Antibody variants against a bacterial mRNA interferase

One arginine stands out at this site on a bacterial mRNA interferase, a positive charge on a helix otherwise rich in acidic side chains.

Target sequence: MGVVAKRFDVFLVNLDPTIGSEIQKTRPCVIVSPDEMNRYISTVIIAPMTTRGRIYPTRVICQFQGKDGQIVIDQIRTVDKSRLVKKIGQISQEEQREVLDILAEMFAE

Starting antibody Fv: VH: EVTLKESGPALVKPTQTLTLTCTFSGFSVELGQLRAGWIRQPPGKALEWLANIRQPGRKVYNPSLKNRLTISKDTSKNQVVLTMTNMDPVDTATYYCARTDNRVLRVWGQGTMVTVSS VL: DIQMTQSPSSLSASVGDRVTITCLASEDIKNWLAWYQQKPGKAPKLLIYAASNLQSGVPSRFSGSGSGTDYTLTISSLQPEDFATYYCQQDRNYPYTFGGGTKVEIK

Predicted structure:
């Protein structure tokens, strides 16, 4: 295992192939799985980032590397770590808090 | 661009239930963005946080008032509603609603004064 | 509950003065602190969020600093329109408590 993925890291992730309105291509994605999972399992859970698309309550407005965008919590998915191409940064503490608040909101009764 | 306005009775008798409505205008509500908080301020006193509601309806309340407060939303009317039971004269205050973003109270309504007296 | 102790409760200053207002939290709030300005008869207005981030449209003479339990709002050169009451609020954990307020009066 060469790549260490930590929660809230942003990686370039190969998302192809995809289906329907899923986000495609190699894209920045936020690691949202906890570090206990990230260390010991061959997969991670990611949320893709986009500069386009509809605004939904489950999306986090963000700024990354000088660009405005959204973290797409409604499209979280499990990917094999081999899909992680390169770490390119980490989301801000404010974005981290909003990601966790939205995840809790999505899965609350 | 988003504006908020509180509405409800100016006078409430002790033991009655207060219902306050916060109406959002000026921005799209089809996005389900009725994230709001309620805050009150007794005359001449400090601000007191009451409750927040988030999407898709996650709610948090001030524990000191927990059995008296209910917050809800009506997306068809672009409204967030606060209900407070068993009103007492010490609850006399200006009540504000505010649009929240990442828990921060970014846009406030003008407030509505509620007096509780017999 | 996290208590927020704000000081001073009031102050008087001249136009052009540097004004500082402090807010002490009863526990580490991890920079999750906001500052609000309230003029008489008006709703509060957000100035600073997350301890040091200036809200859009707020003049650059306002700044926030601090960490842990100790936080400060600074007005670098007081203007006549800054005559108001200022509140801090922590948003680390509910209840999201406010400080007691600081009334700033112009001499």
């Amino acid at each position: 295992m060469g790549v260490v993925a930590k929660r809230f890291d942003v990686f370039l992730v190969n998302l192809d192939p995809t289906i329907g309105s899923e986000i495609q291509k190699t894209r920045p994605c936020v690691i949202v799985s906890p570090d206990e999972m990230n260390r010991y399992i061959s997969t991670v859970i990611i949320a893709p980032m986009t500069t386009r698309g509809r605004i939904y309550p489950t999306r986090v407005i963000c700024q990354f590397q000088g660009k405005d965008g959204q973290i797409v919590i409604d499209q979280i998915r499990t990917v094999d770590k081999s899909r992680l191409v390169k770490k390119i940064g980490q989301i801000s503490q404010e974005e981290q808090r909003e990601v966790l608040d939205i995840l809790a909101e999505m899965f609350a009764e | 661009e988003v504006t908020l306005k509180e509405s409800g009775p100016a006078l409430v008798k002790p033991t009655q239930t207060l219902t306050l409505t916060c109406t959002f205008s000026g921005f799209s509500v089809e996005l389900g963005q009725l994230r709001a908080g309620w805050i009150r301020q007794p005359p001449g006193k400090a601000l007191e946080w009451l409750a927040n509601i988030r999407q898709p309806g996650r709610k948090v309340y001030n524990p000191s008032l927990k059995n008296r407060l209910t917050i809800s939303k009506d997306t068809s009317k672009n409204q967030v509603v606060l209900t407070m039971t068993n009103m007492d004269p010490v609850d006399t205050a200006t009540y504000y609603c505010a649009r929240t973003d990442n828990r921060v109270l970014r846009v406030w309504g003008q407030g509505t004064m509620v007096t509780v007296s017999s | 509950d996290i208590q927020m102790t704000q000081s001073p409760s009031s102050l008087s200053a001249s136009v052009g003065d540097r004004v500082t207002i402090t807010c002490l939290a009863s526990e580490d709030i991890k920079n999750w602190l906001a500052w609000y300005q309230q003029k008489p008869g008006k709703a509060p207005k957000l100035l600073i969020y997350a301890a040091s981030n200036l809200q859009s449209g707020v003049p650059s003479r306002f700044s926030g600093s601090g960490s842990g339990t100790d936080y400060t709002l600074t007005i670098s050169s007081l203007q006549p329109e800054d005559f108001a009451t200022y509140y801090c609020q922590q948003d680390r954990n509910y209840p999201y408590t406010f400080g007691g307020g600081t009334k700033v009066e112009i001499k």

That arginine is target R97, flanked by E94, E98, D101 and E105, with the target's I55–T58 loop nearby. The light chain covers the E94 end of the helix, CDR-H3 the middle and CDR-H2 the E105 end. Numbering is sequential along each chain. All structures and interface outcomes here are computed, not measured. Each design modifies the incumbent, meaning the best so far.

1. Light-chain N53→F is predicted to be severely damaging. This CDR-L2 asparagine hydrogen-bonds to target E94, and a bulky nonpolar ring may sit badly beside that carboxylate. The variant cannot be placed reliably, so the cause is uncertain.

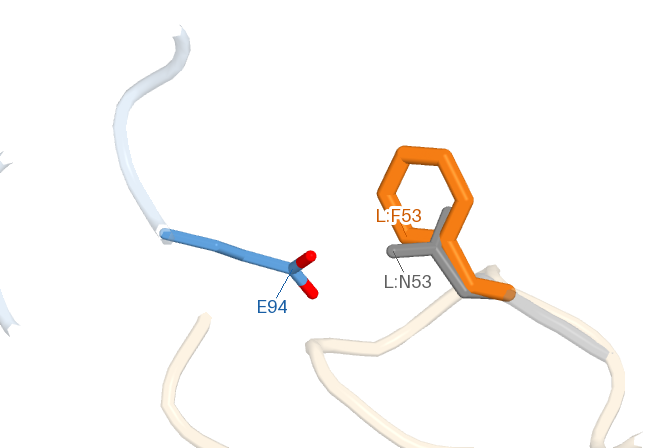
Light-chain N53→F laid onto the earlier pose near target E94, with the old side chain gray, the new one orange and the target blue. These views use one predicted model apiece and draw its polar contacts as dashes; the description keeps to bonds found in a majority of the models.

2. Heavy-chain P56→F/V60→Y/N102→S with light-chain N93→S ranks better and becomes the incumbent. In CDR-H2, F56 trades proline's contact with target E105 for a largely nonpolar patch of P57, T58, I102 and M106, while heavy-chain Y60 adds a hydrogen bond to E105. In CDR-H3, S102 keeps the bonds to target R97 but drops one to E94's backbone. Light-chain 93 makes no lasting contact either way. No single mutation can take the credit.

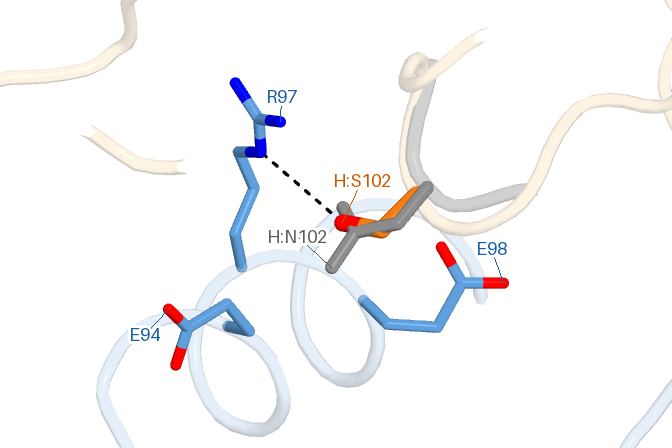
Heavy-chain N102→S beside target E94, R97 and E98.

3. Heavy-chain R103→E is expected to hurt. The CDR-H3 arginine lies against target R97 despite their like charges, and forms a salt bridge with D101. Glutamate still touches R97, but loses the bridge and sits near target E98. The surrounding acids apparently decide which charge fits.

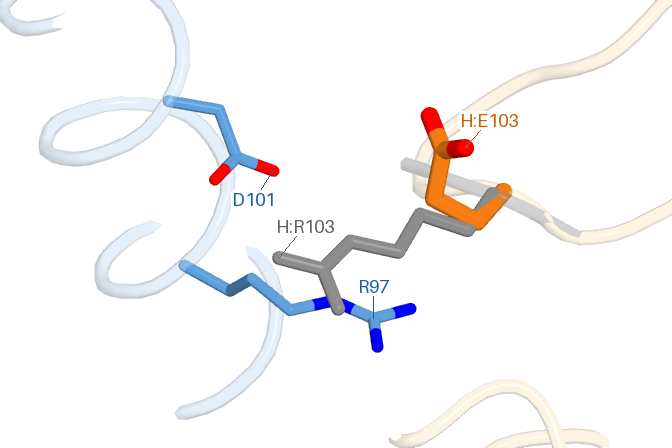
Heavy-chain R103→E with target R97 and D101.

4. Heavy-chain R54→H ranks worse. This CDR-H2 arginine bridges target E98 and E105, whereas histidine only touches and hydrogen-bonds to E105. A shorter, mostly neutral side chain is probably a poor match for several acids.

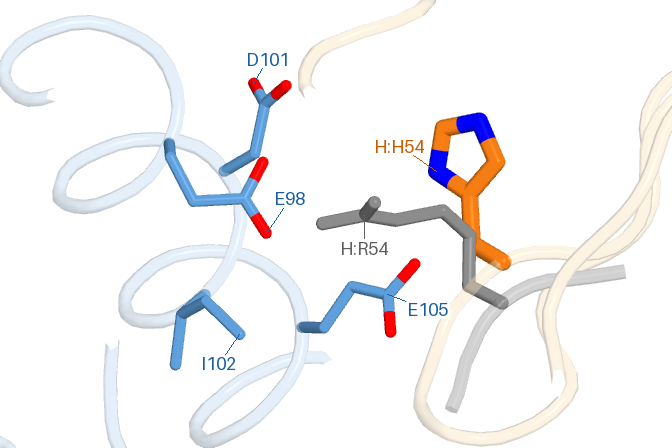
Heavy-chain R54→H among target E98, D101, I102 and E105.

5. Heavy-chain R54→S/Q55→W/S102→Q with light-chain N53→R is expected to hurt badly. The original residues make polar contacts with target E94, R97, E98 and E105. Removing an arginine and crowding in a tryptophan could both contribute, but no dependable binding geometry emerges to check this.

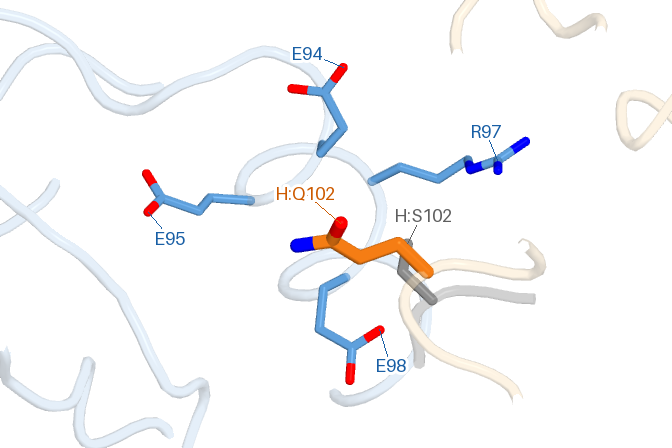
Heavy-chain S102→Q near target E94, E95, R97 and E98.

6. Light-chain W32→D is predicted to be damaging. The CDR-L1 tryptophan lies across target Q93, E94 and R97. Aspartate offers only a salt bridge to R97, which seemingly cannot repay the loss of that broad surface.

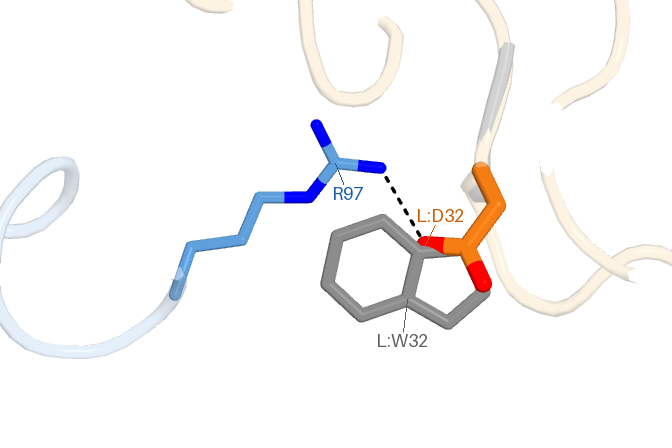
Light-chain W32→D at target R97, with the old binder laid onto the new pose.

7. Heavy-chain S102→K is predicted to be advantageous and is carried forward. Lysine gives up serine's side-chain bond to target R97 but keeps the backbone one, runs along E94, E95 and E98, and hydrogen-bonds to the backbone of I61. Its length and charge likely both suit this acidic stretch. Target E94 also gains a salt bridge from heavy-chain R106 and loses its bond to light-chain N53.

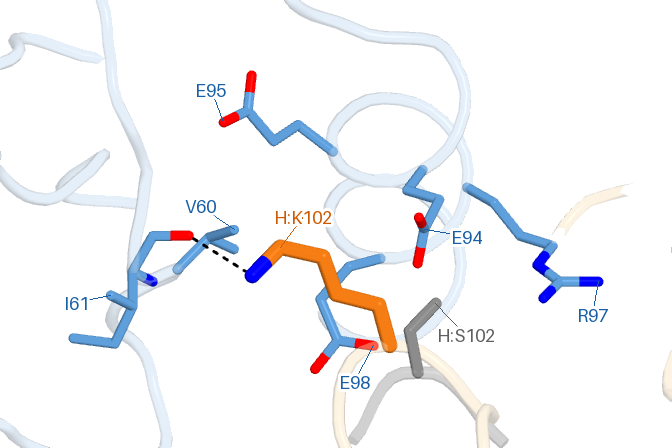
Heavy-chain S102→K with target V60, I61, E94, E95, R97 and E98.

8. Heavy-chain F56→Y is predicted to be tolerated, ranking about level, so the incumbent stays. Both rings rest on target P57, T58 and M106. Tyrosine drops the E105 contact, and its hydroxyl finds no evident partner on the target.

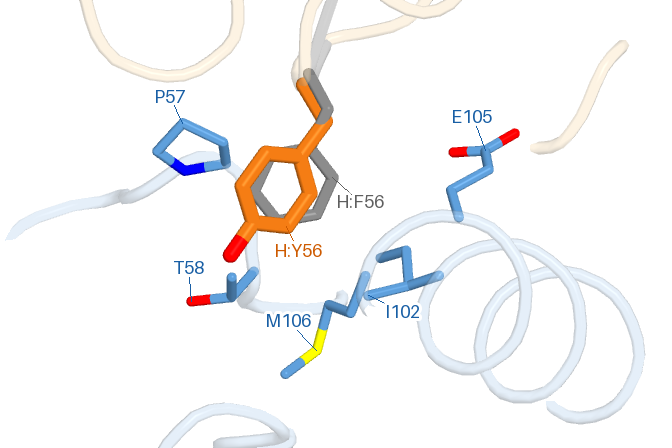
Heavy-chain F56→Y against target P57, T58, I102, E105 and M106.

9. With light-chain W32→Y, the design ranks worse. Tyrosine still covers target Q93 and R97 but misses E94. Light-chain K30 and A50 pick up contacts, yet these apparently do not make up for the smaller ring.

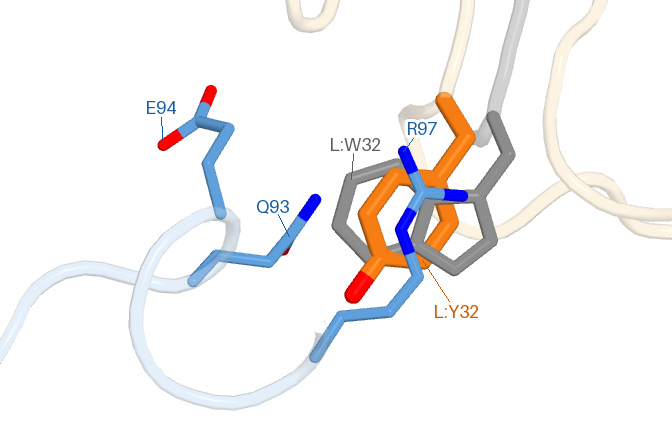
Light-chain W32→Y beside target Q93, E94 and R97.

10. Heavy-chain F56→L is expected to help, giving a new incumbent. Leucine retains the contacts with target P57, T58, E105 and M106 and adds I102. Its branched shape may settle between loop and helix more snugly than a flat ring.

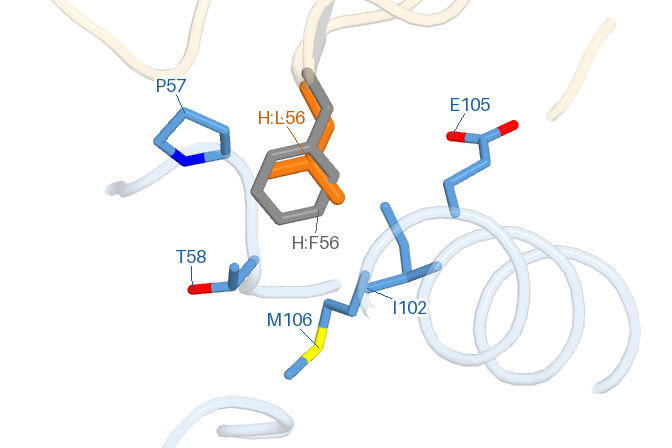
Heavy-chain F56→L among target P57, T58, I102, E105 and M106.

11. Heavy-chain R58→N/Y60→N/R106→S with light-chain Y49→F ranks far worse. In the incumbent, the first two residues meet target E105, while CDR-H3 R106 and framework Y49 meet target E94. Losing two positive charges opposite an acidic helix is a plausible cause, though the variant has no trustworthy modelled complex.

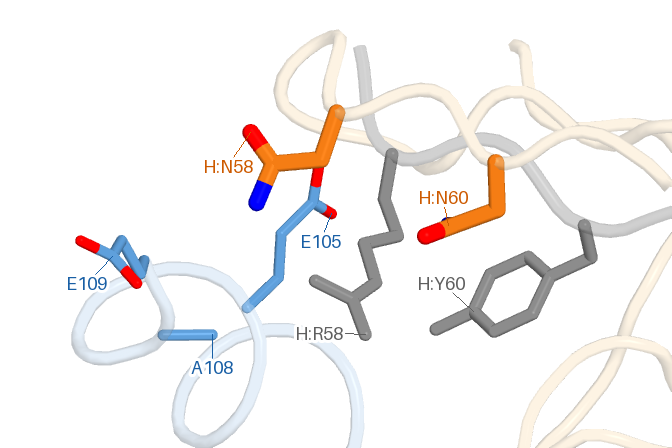
Heavy-chain R58→N/Y60→N near target E105, A108 and E109.

12. Heavy-chain Y60→P is predicted to be damaging. The hydrogen bond to target E105 disappears with nothing in its place, and heavy-chain R54 loses a salt bridge it now makes with target D101. Proline may also distort the CDR-H2 backbone.

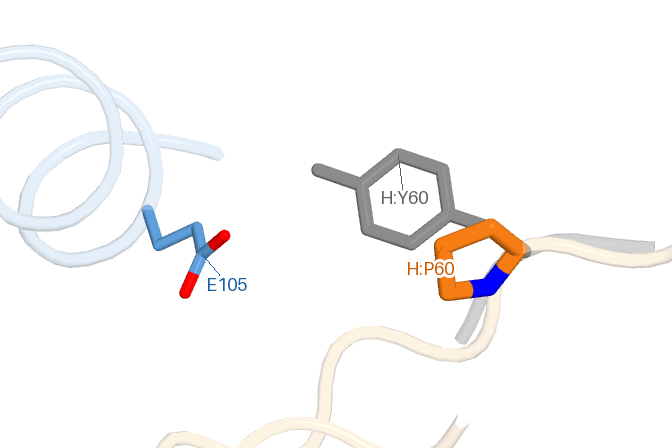
Heavy-chain Y60→P beside target E105.

13. Light-chain W32→H is expected to hurt. Histidine touches target Q93 and R97 and adds a hydrogen bond to the latter, but E94 loses both the ring contact and its bridge to heavy-chain R106. Like aspartate and tyrosine, histidine probably covers too little of the helix.

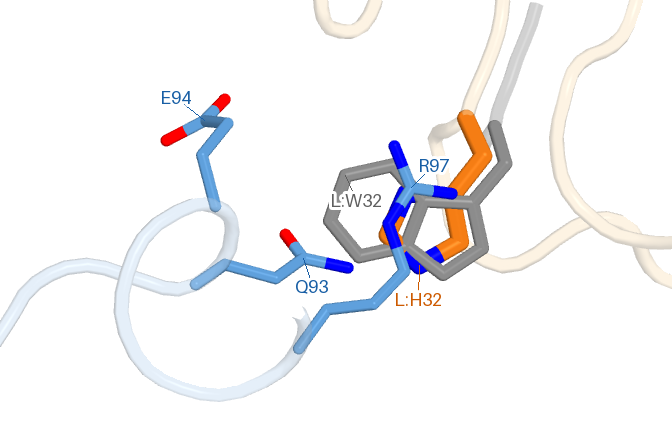
Light-chain W32→H with target Q93, E94 and R97.

14. Heavy-chain R54→H, made on the current incumbent, again ranks worse. Arginine here pairs with target E98, D101 and E105. Histidine hydrogen-bonds to both glutamates and touches I102, so the result suggests that neutral contacts cannot stand in for the charge.

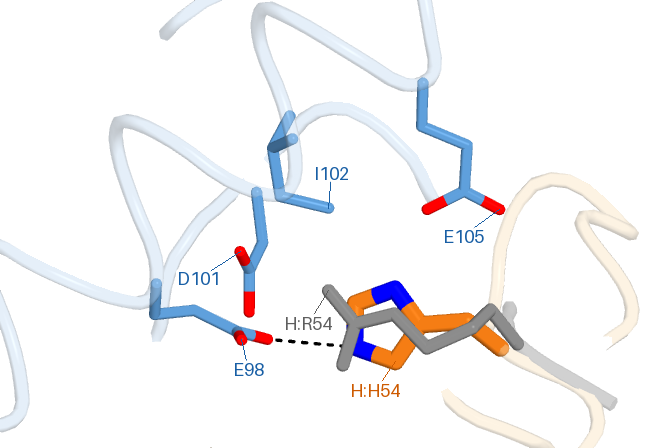
Heavy-chain R54→H beside target E98, D101, I102 and E105.

15. Heavy-chain Q33→I/R54→L/Q55→A/K102→S is predicted to be strongly damaging. In CDR-H1, I33 spreads over target I55, Y56 and P57, where glutamine only grazes I55. However, heavy-chain L54 forfeits the salt bridges, A55 loses target E98 and I102, and heavy-chain S102 bonds to target E98 but no longer reaches I61. The added loop packing seems outweighed, although the individual effects cannot be separated.

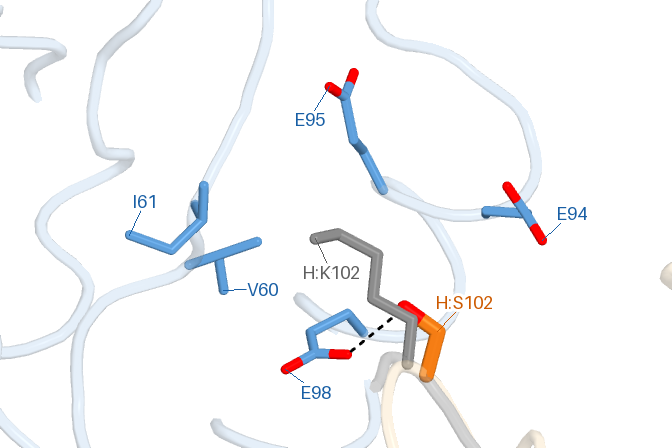
Heavy-chain K102→S with target V60, I61, E94, E95 and E98.

16. Heavy-chain L56→K/R103→G with light-chain Y49→W/D91→G ranks far worse. These mutations put a charge at the nonpolar patch, enlarge a side chain facing target E94, and remove salt bridges to target D101 and R97. The prediction settles on no clear placement, leaving any of them a possible cause.

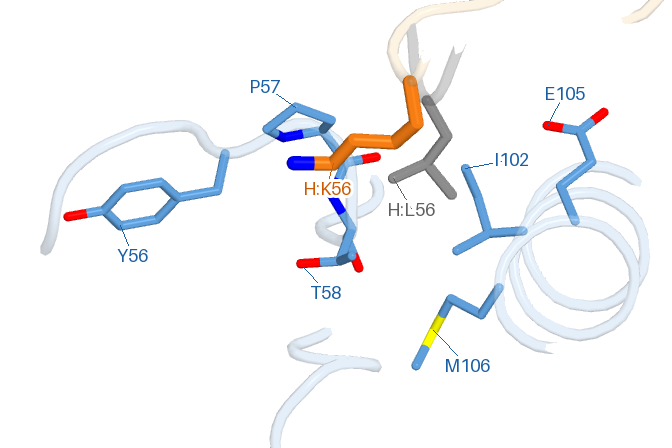
Heavy-chain L56→K laid onto the earlier pose, near target Y56, P57, T58, I102, E105 and M106.

The best overall is design 10, which carries heavy-chain P56→L/V60→Y/N102→K and light-chain N93→S. It ranks far better than the start, and its interface is predicted with confidence.

Final sequence: VH: EVTLKESGPALVKPTQTLTLTCTFSGFSVELGQLRAGWIRQPPGKALEWLANIRQLGRKYYNPSLKNRLTISKDTSKNQVVLTMTNMDPVDTATYYCARTDKRVLRVWGQGTMVTVSS VL: DIQMTQSPSSLSASVGDRVTITCLASEDIKNWLAWYQQKPGKAPKLLIYAASNLQSGVPSRFSGSGSGTDYTLTISSLQPEDFATYYCQQDRSYPYTFGGGTKVEIK

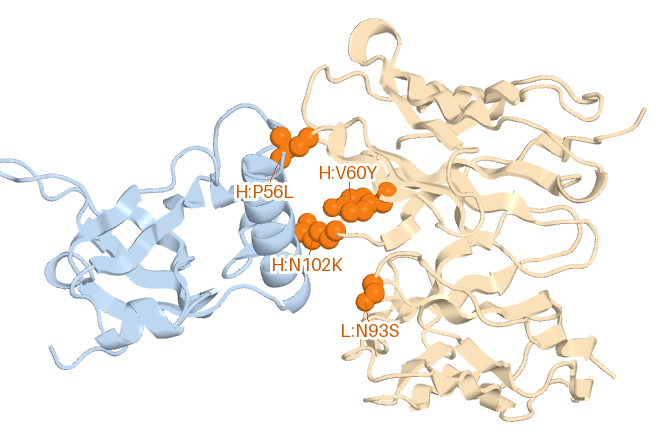
The final complex, with the target pale blue, the binder pale orange and side chains that differ from the start as orange spheres.

For this target, the predictions favor long, positive side chains along the acidic helix: heavy-chain R54 facing target E98, D101 and E105, heavy-chain K102 reaching target I61, and heavy-chain R103 paired with target D101. They also favor well-fitted hydrophobic packing, with leucine ahead of the aromatics at heavy-chain 56 and tryptophan ahead of every replacement tried at light-chain 32. Heavy-chain Y60 supplies a hydrogen bond to target E105. Heavy-chain Q55, R58 and R106 and light-chain Y49 and D91 complete the modelled interface, but are mutated only in groups, so their individual worth is unknown.

The predictions argue against neutralizing or reversing the positive charges, shrinking the tryptophan even to gain a polar bond with target R97, and placing proline at heavy-chain 60 or phenylalanine at light-chain 53.